# An antibody Fv against a DUF86 domain-containing protein

Target, from a Candidatus Woesearchaeota archaeon: MNRKNLRLIELFNRIEEHVSQAKELFSKDYKEDRIIFNALCMECFQAINSAIDLGEEILSIANIGIPITYRDIFNKLCDAGWISKEITKCISTLIYYRNVISHEYHKITFEELKDVVDKLDCLIDFLAV

Starting Fv: VH: EVQLQQSGAELVKPGASVKLSCTASGFTSTFTQTHWVKQRPEQGLEWIGRILLSSGRTKYDPKFQGKATITADTSSNSAYLQLSSLTSEDTAVYYCSRTASALTLKYWGQGTLVTVSA VL: DIQMTQSPSSLSASLGGKVTITCKASQDVLFLLAWYQHKPGKGPRLLIHYTSMLQPGIPSRFSGSGSGRDYSFSISNLEPEDIATYYCLQTLRSPTFGGGTKLEIK

Predicted starting complex, target first:
């Protein structure tokens, strides 16, 4: 197993683990517990980051091109037929939320965080598609 | 230990519908997927579709769109395959499988024979 | 969809011998290739996932290799219990099985 194969498998597992942890934390009292809230935000952030890393790795291995932005990664994958337009739009919204968490993570609203968690299944669909 | 138990054999008339079940024991994964696979007599394995148990989201092979409907009931740890408008082409053994990790169909049921006969 | 072309469709070999089965994908499947053993009356049995990773409890006489579009599966030191049909499966997108290889031991 070469280094590229091991990295792909690692990224698959990271995405699944972070999505799983985010959903577990979401089922707890995150609105009442700042520690749970911060952990939930971090798991969502890391799930999305791991998906970005996987997208970059696929672009590199498949020689599709060099992305300009994180969103461009998934646009290029969509144009090459790897993911649907629906999954691409969903991941694009997740990237927006990832940027909110990165820059003003204490300012993400409970409604926005719910929307993030609801959309995390798009990352699982990205793995399964 | 993980076990998948499928419902018993079905003998059905053309034009009818049938609903097959697959019940898991010994395993509780938040992100397990249930997949359904068809094998016609003397033929190979064909993937039908899958359901994400956490969200209920489904995906189907295009040739089974409109033929197959996959559902799940997390409270009973079960998944179902409904086949509609049955024809002789639907005579097959149907297998369920559950994932152990993202893309690994590790656990399999024993199969359910569906026979469509006038 | 990704098409998987498995060869040969059937094969006969002697006890103690070695066989090799191949699968060719219509496009790169990024090592997301598994091998299954299937016997009548039972569900398929996972032998190898991610091209070459043996499942726990599977003897080391089973092996897999490959990359890109081209994958191979081998059984050495054939035993009577190896009589079965073998399938490859890609899981990159909408899983697709190879056509299968029936193994008989003469």
């Amino acid at each position: 197993m070469n280094r590229k194969n091991l990295r792909l498998i690692e990224l698959f597992n990271r995405i699944e683990e972070h999505v799983s942890q985010a959903k577990e934390l979401f089922s707890k009292d995150y609105k009442e517990d700042r520690i749970i809230f911060n952990a939930l935000c971090m798991e969502c952030f890391q799930a999305i980051n791991s998906a970005i890393d996987l997208g970059e790795e696929i672009l590199s291995i498949a020689n599709i091109g060099i992305p300009i932005t994180y969103r461009d990664i998934f646009n290029k994958l969509c144009d090459a037929g790897w993911i649907s337009k629906e999954i691409t739009k969903c991941i694009s919204t997740l990237i927006y939320y990832r940027n909110v968490i990165s820059h003003e993570y204490h300012k993400i609203t409970f409604e926005e965080l719910k929307d993030v968690v609801d959309k995390l299944d798009c990352l699982i669909d990205f793995l399964a598609v | 230990e993980v076990q998948l138990q499928q419902s018993g054999a079905e003998l059905v008339k053309p034009g009818a519908s049938v609903k097959l079940s697959c019940t898991a024991s010994g395993f509780t994964s938040t992100f397990t997927q249930t997949h359904w696979v068809k094998q016609r007599p003397e033929q190979g394995l064909e993937w039908i579709g899958r359901i994400l148990l956490s969200s209920g989201r489904t995906k189907y092979d295009p040739k089974f769109q409109g033929k197959a409907t996959i559902t799940a009931d997390t409270s009973s740890n079960s998944a179902y395959l409904q086949l509609s408008s049955l024809t002789s082409e639907d005579t097959a053994v149907y297998y369920c499988s559950r994932t152990a990790s993202a893309l690994t169909l590790k656990y399999w049921g024993q199969g359910t024979l569906v026979t469509v006969s006038a | 969809d990704i098409q998987m072309t498995q060869s040969p469709s059937s094969l006969s070999a002697s006890l103690g011998g070695k066989v090799t089965i191949t699968c060719k994908a219509s496009q790169d499947v990024l090592f997301l290739l598994a091998w299954y053993q299937h016997k009548p009356g039972k569900g398929p049995r996972l032998l190898i996932h991610y091209t070459s990773m043996l499942q726990p409890g599977i003897p080391s006489r089973f092996s897999g290799s490959g990359s890109g579009r081209d994958y191979s599966f081998s059984i050495s030191n054939l035993e009577p219990e190896d009589i079965a049909t073998y399938y490859c499966l890609q899981t990159l997108r909408s899983p697709t099985f190879g056509g299968g290889t029936k193994l008989e031991i003469k």

The site is mostly helical. One side runs from M1 to K23 of the target, the other from D121 to V129, with W82 nearby. Binder residues are marked heavy or light, and unmarked residues belong to the target. Numbering is sequential along each chain, not an antibody scheme.

At the start, heavy R50 and heavy R57 form salt bridges with D125, heavy F31 rests against V19, S20 and K23, and CDR-H3 reaches F12, E16, L127 and A128. The light chain covers M1, N5, I9, F12 and W82.

All structures and binding outcomes come from a predicted interface, and none is measured. Each design is built on, and compared with, the best so far, called the working design.

## The light-chain loops and CDR-H2

The first design combines light L30->F in CDR-L1 with light R93->D in CDR-L3, and by the model it is far less likely to bind. Originally both residues lie against W82, and the arginine also hydrogen-bonds to the backbones of G81 and V129. Aspartate is shorter and opposite in charge, so it may be unable to serve these partners. The variant has no reliable placement on the target, so its contacts cannot test that idea.

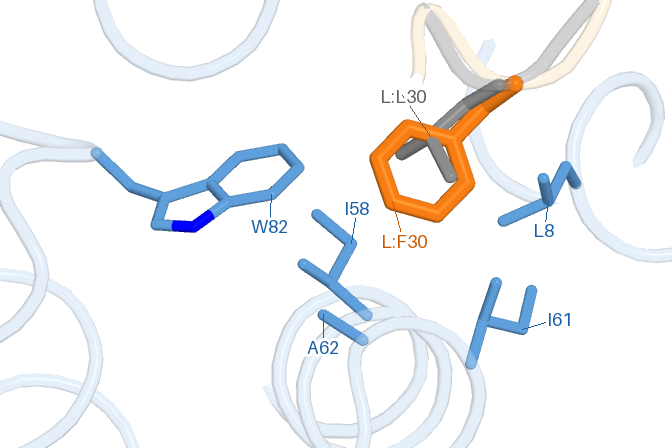
Light L30->F, laid onto the earlier pose near L8, I61 and W82, with the old side chain gray, the new one orange and target residues blue. Dashes in these pictures mark polar contacts in a single prediction; the discussion ignores those that don't recur across predictions.

With heavy L52->G, heavy S54->A and light F31->P, binding is predicted to be less likely. The original CDR-H2 residues only graze the target, around I124 and D125 and around K23 and D121, while light F31 sits against N5. Glycine and proline both alter backbone flexibility, but the modelled complex is too uncertain to single out a cause.

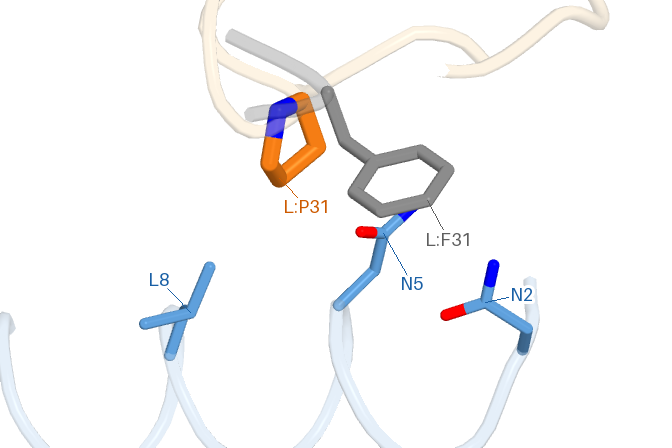
Light F31->P beside N2, N5 and L8.

Heavy S54->D, heavy S55->A and light L32->I also give a design that is less likely to bind, by the model. The aspartate gains a salt bridge with K23. However, heavy A55 only touches D121 where serine made a hydrogen bond, and light I32 loses leucine's contact with F12. These losses may outweigh the new charge pair.

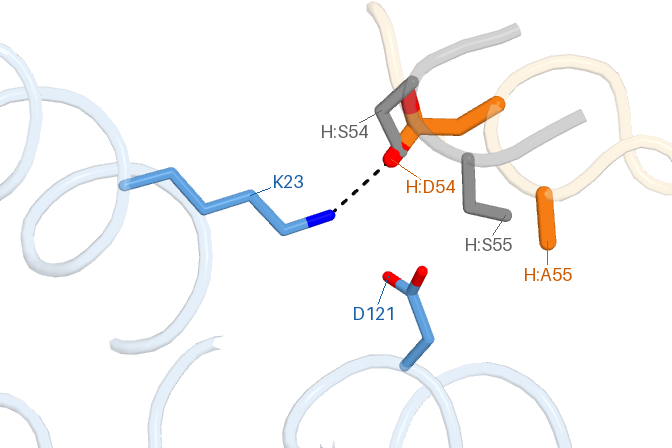
Heavy S54->D and heavy S55->A with K23 and D121.

Next come heavy S101->H, light F31->S and light R93->Y, which the model finds far less likely to bind. They enlarge a CDR-H3 residue that just reaches E16, remove the ring beside N5, and replace the arginine spanning G81, W82 and V129. Tyrosine can stack and donate a hydrogen bond, but lacks arginine's charge and flexibility. No dependable pose emerges to show which change matters.

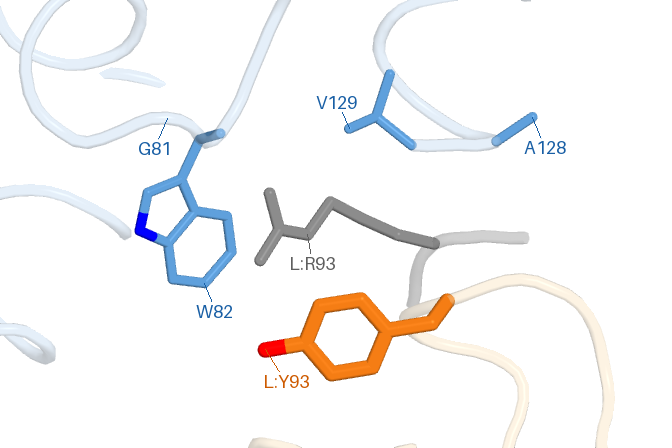
Light R93->Y near G81, W82, A128 and V129.

Pairing light L30->I with light F31->S lowers the predicted likelihood of binding. Isoleucine keeps W82 and adds I61, and serine hydrogen-bonds to N5. Elsewhere, light R93 loses W82 and heavy A102 stops nestling against E16. A small polar residue may be a poor exchange for the ring's nonpolar surface, although neither substitution is tested alone.

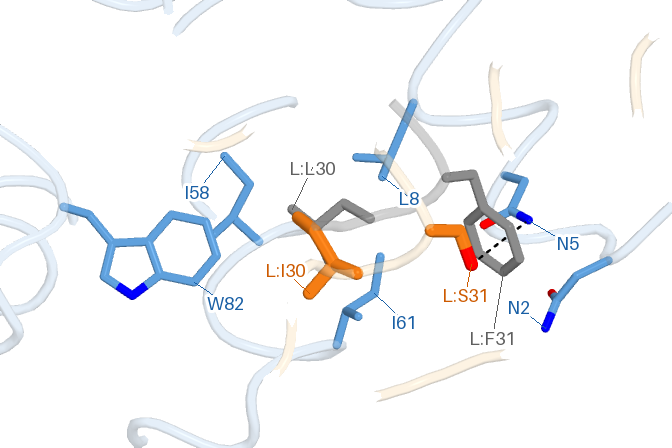
Light L30->I and light F31->S among N5, L8, I61 and W82.

The design carrying heavy T30->N, heavy S55->K and light R93->H is far less likely to bind, by the model, and cannot be positioned with confidence. Heavy T30 only brushes S20, whereas heavy S55 supplies a hydrogen bond to D121. Every replacement of light R93 has now accompanied a large drop. This suggests that the arginine matters, though other substitutions always come with its loss.

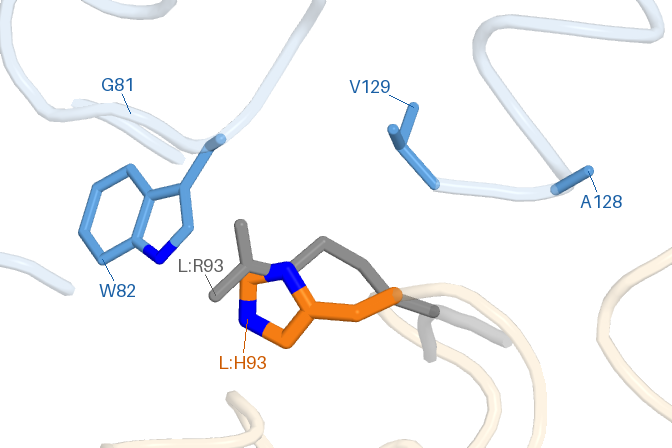
Light R93->H near G81, W82, A128 and V129.

## The heavy chain at the target's C-terminal end

Heavy L52->V, heavy L103->V and light L92->V leave the design about as likely to bind, by the model. Heavy V52 remains at the margin of I124 and D125, heavy V103 keeps F12 but loses A128, and light V92 keeps W82. These positions appear to tolerate a smaller nonpolar side chain without profiting from it. The starting Fv remains the working design.

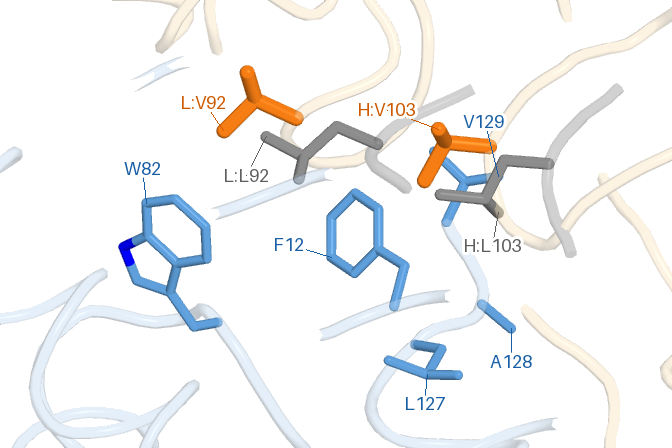
Heavy L103->V and light L92->V with F12, W82 and A128.

Heavy Q33->H, heavy L52->N and heavy L103->N make binding more likely, by the model, and all three are carried forward. Heavy Q33 merely skims A128, but histidine lies against D125 and hydrogen-bonds to it. Heavy N52 turns a marginal contact into hydrogen bonds with D121 and D125. Heavy N103 exchanges nonpolar contact with F12 and A128 for hydrogen bonds to the L127 and V129 backbone. Carboxylates and backbone carbonyls accept hydrogen bonds, so added donors plausibly suit this region, although the credit belongs to the set.

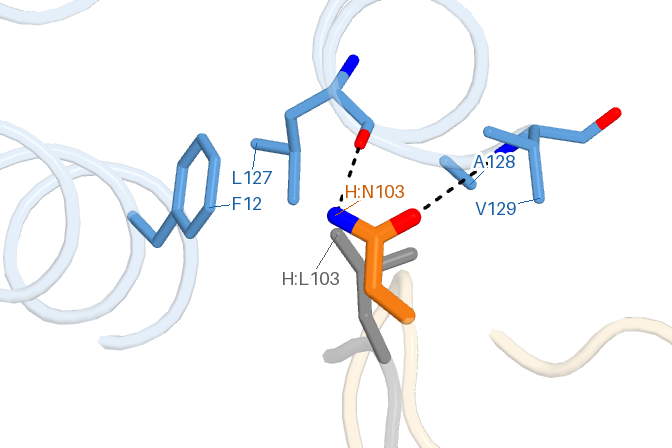
Heavy L103->N beside F12, L127, A128 and V129.

After heavy R57->F and light L32->G, the predicted likelihood of binding is essentially unchanged, and the working design stands. The arginine at this stage forms salt bridges with E86, D121 and D125, while phenylalanine retains only its contact with I87. Glycine gives up F12. Meanwhile heavy N103 reaches F12 and heavy S101 hydrogen-bonds to E16, which may compensate. The salt bridges seem dispensable in this combination.

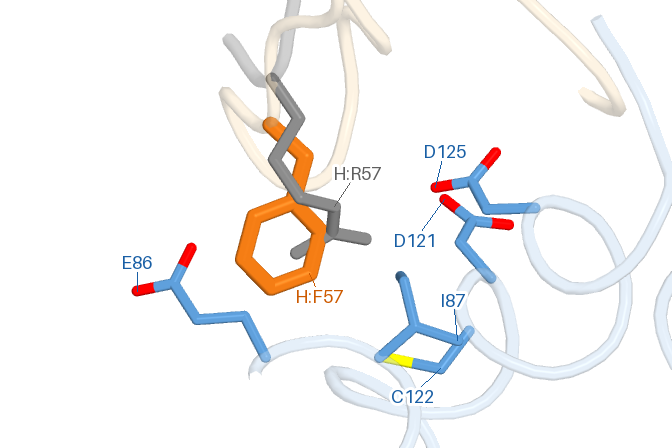
Heavy R57->F near E86, I87, D121 and D125.

The model rates heavy H33->P, heavy S55->H and light P95->V as less likely to bind. Proline cannot donate a hydrogen bond and loses histidine's hold on D125, and heavy N52 also loses its bonds to D121 and D125. Heavy H55 leans more closely on D121 than serine did, and light V95 preserves the V129 contact. Disruption of the polar network is the likeliest explanation.

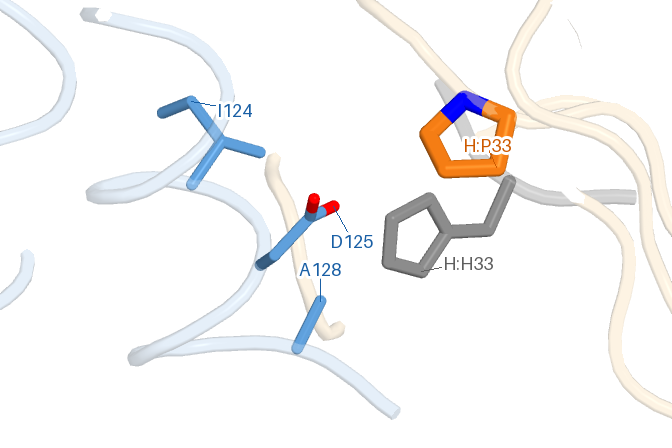
Heavy H33->P beside I124, D125 and A128.

## The N-terminal helix and CDR-H3

Heavy F31->I, light F31->P and light T51->I yield a design that is far more likely to bind, by the model, and it becomes the working design. Heavy I31 keeps the ring's contacts with K23 and I124, though not V19. Light P31 retains N5, L8 and I9 but not F12. Light I51 reaches M1, where threonine had no consistent partner, and light L30 moves from W82 to L8.

Compact nonpolar residues may fit this helical face better than rings, but the contacts alone do not explain so large a gain. Light F31->P also appeared in an earlier, unfavorable design, so its effect cannot be separated from its companions.

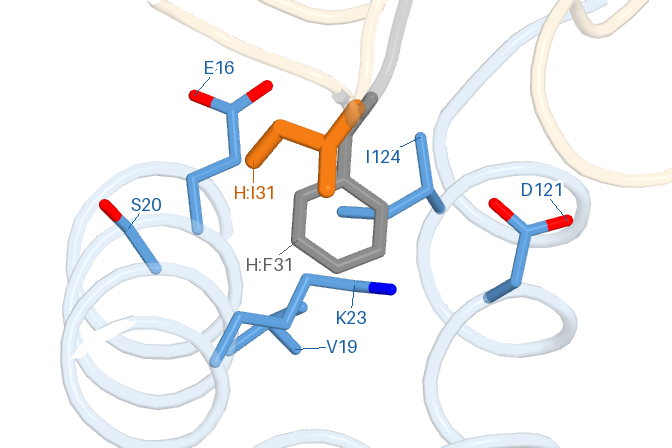
Heavy F31->I with V19, K23 and I124.

Adding heavy S101->K and heavy L105->M makes the design more likely to bind, by the model, and both are kept. Serine hardly reaches E16, whereas lysine lies along it, forms a salt bridge with it and hydrogen-bonds to N13. Heavy position 105 has no regular target partner before or after. The lysine's length and charge are therefore the more evident explanation, though an indirect effect of methionine remains possible.

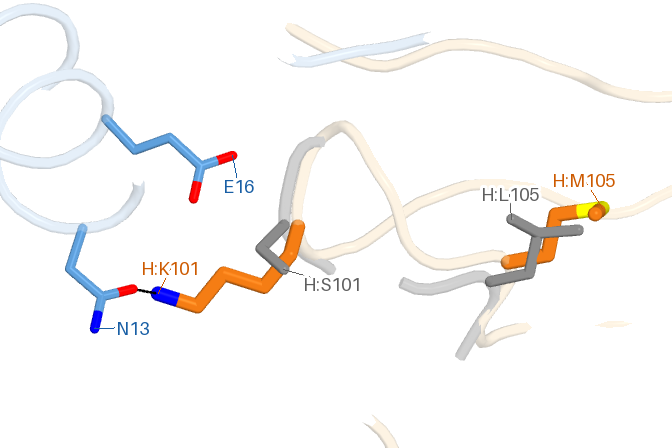
Heavy S101->K and heavy L105->M, shown with N13 and E16.

Predicted binding becomes less likely with heavy S54->G, heavy R57->I and heavy A102->P. Glycine removes the hydrogen bond that heavy S54 now makes to D121. Isoleucine touches E86 but cannot form arginine's salt bridges. Proline contacts E16, I124 and L127, yet loses alanine's backbone hydrogen bond to E16, presumably because it has no amide hydrogen.

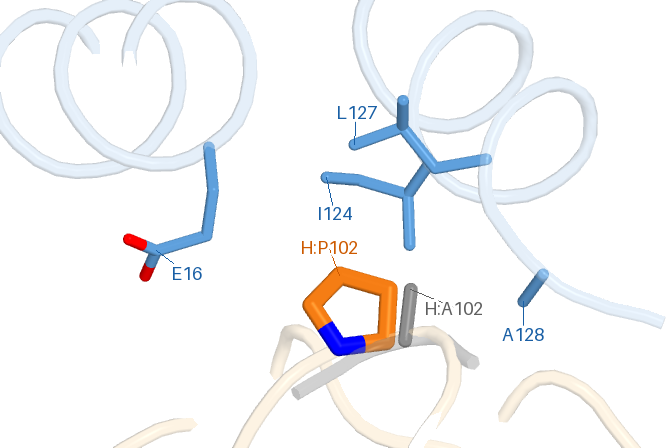
Heavy A102->P among E16, I124, L127 and A128.

Heavy S54->G and heavy A102->P, with heavy R57 left intact, are again less likely to bind, by the model. The same hydrogen bonds to D121 and E16 disappear, as does a salt bridge between light D28 and K4. The decline thus does not require loss of the arginine.

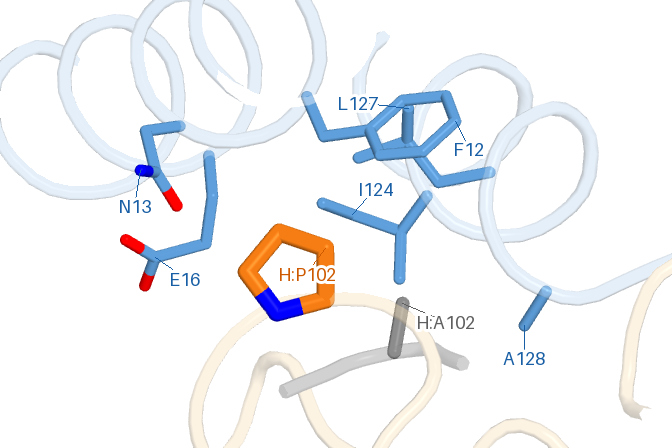
Heavy A102->P near F12, N13, E16 and L127.

Combining heavy T32->R, heavy R57->I and heavy A102->P makes binding less likely, by the model. Heavy T32 has no steady partner, and its replacement puts a positive charge close to K23. The heavy R57 salt bridges and the backbone bond to E16 are lost, the pose shifts, and heavy N52 releases D125. Charge repulsion may contribute. The proline is common to these three unfavorable designs, which implicates it without isolating it.

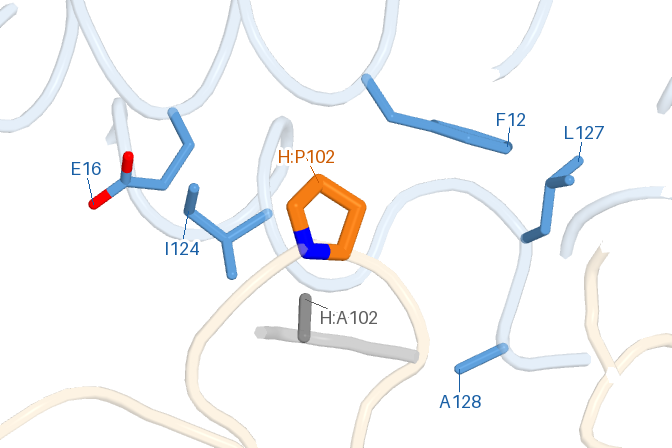
Heavy A102->P beside F12, E16, I124 and L127.

## The assembled interface

The best design carries heavy F31->I, heavy Q33->H, heavy L52->N, heavy S101->K, heavy L103->N, heavy L105->M, light F31->P and light T51->I. By the model it is far more likely to bind than the start, and its interface is predicted with confidence.

Final Fv: VH: EVQLQQSGAELVKPGASVKLSCTASGFTSTITHTHWVKQRPEQGLEWIGRINLSSGRTKYDPKFQGKATITADTSSNSAYLQLSSLTSEDTAVYYCSRTAKANTMKYWGQGTLVTVSA VL: DIQMTQSPSSLSASLGGKVTITCKASQDVLPLLAWYQHKPGKGPRLLIHYISMLQPGIPSRFSGSGSGRDYSFSISNLEPEDIATYYCLQTLRSPTFGGGTKLEIK

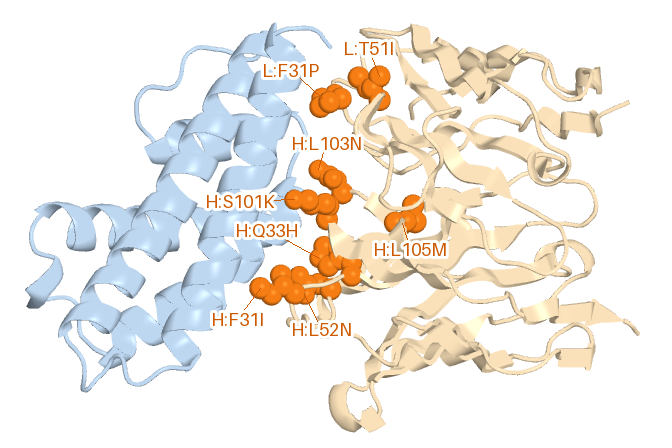
The whole final complex, with the target pale blue, the binder pale orange and side chains that differ from the start as orange spheres.

The predictions favor hydrogen-bond donors facing D121 and D125, supplied by heavy H33, heavy N52 and heavy S54. Heavy R57 adds salt bridges there, but appears replaceable in at least one setting. At E16, they favor a long cationic side chain, heavy K101, next to a free backbone amide at heavy 102.

The surface from M1 to F12 is best matched by nonpolar residues, including light L30, light P31, light Y50 and light I51. Heavy I31 similarly covers V19, K23 and I124 in the final model. Light L92 and light R93 lie against W82, and the arginine is worth retaining even though its initial hydrogen bonds do not persist.

Always in combination with other substitutions, the predictions disfavor replacing light R93, placing proline at heavy 33 or heavy 102, removing donors near D121, and bringing positive charge up to K23.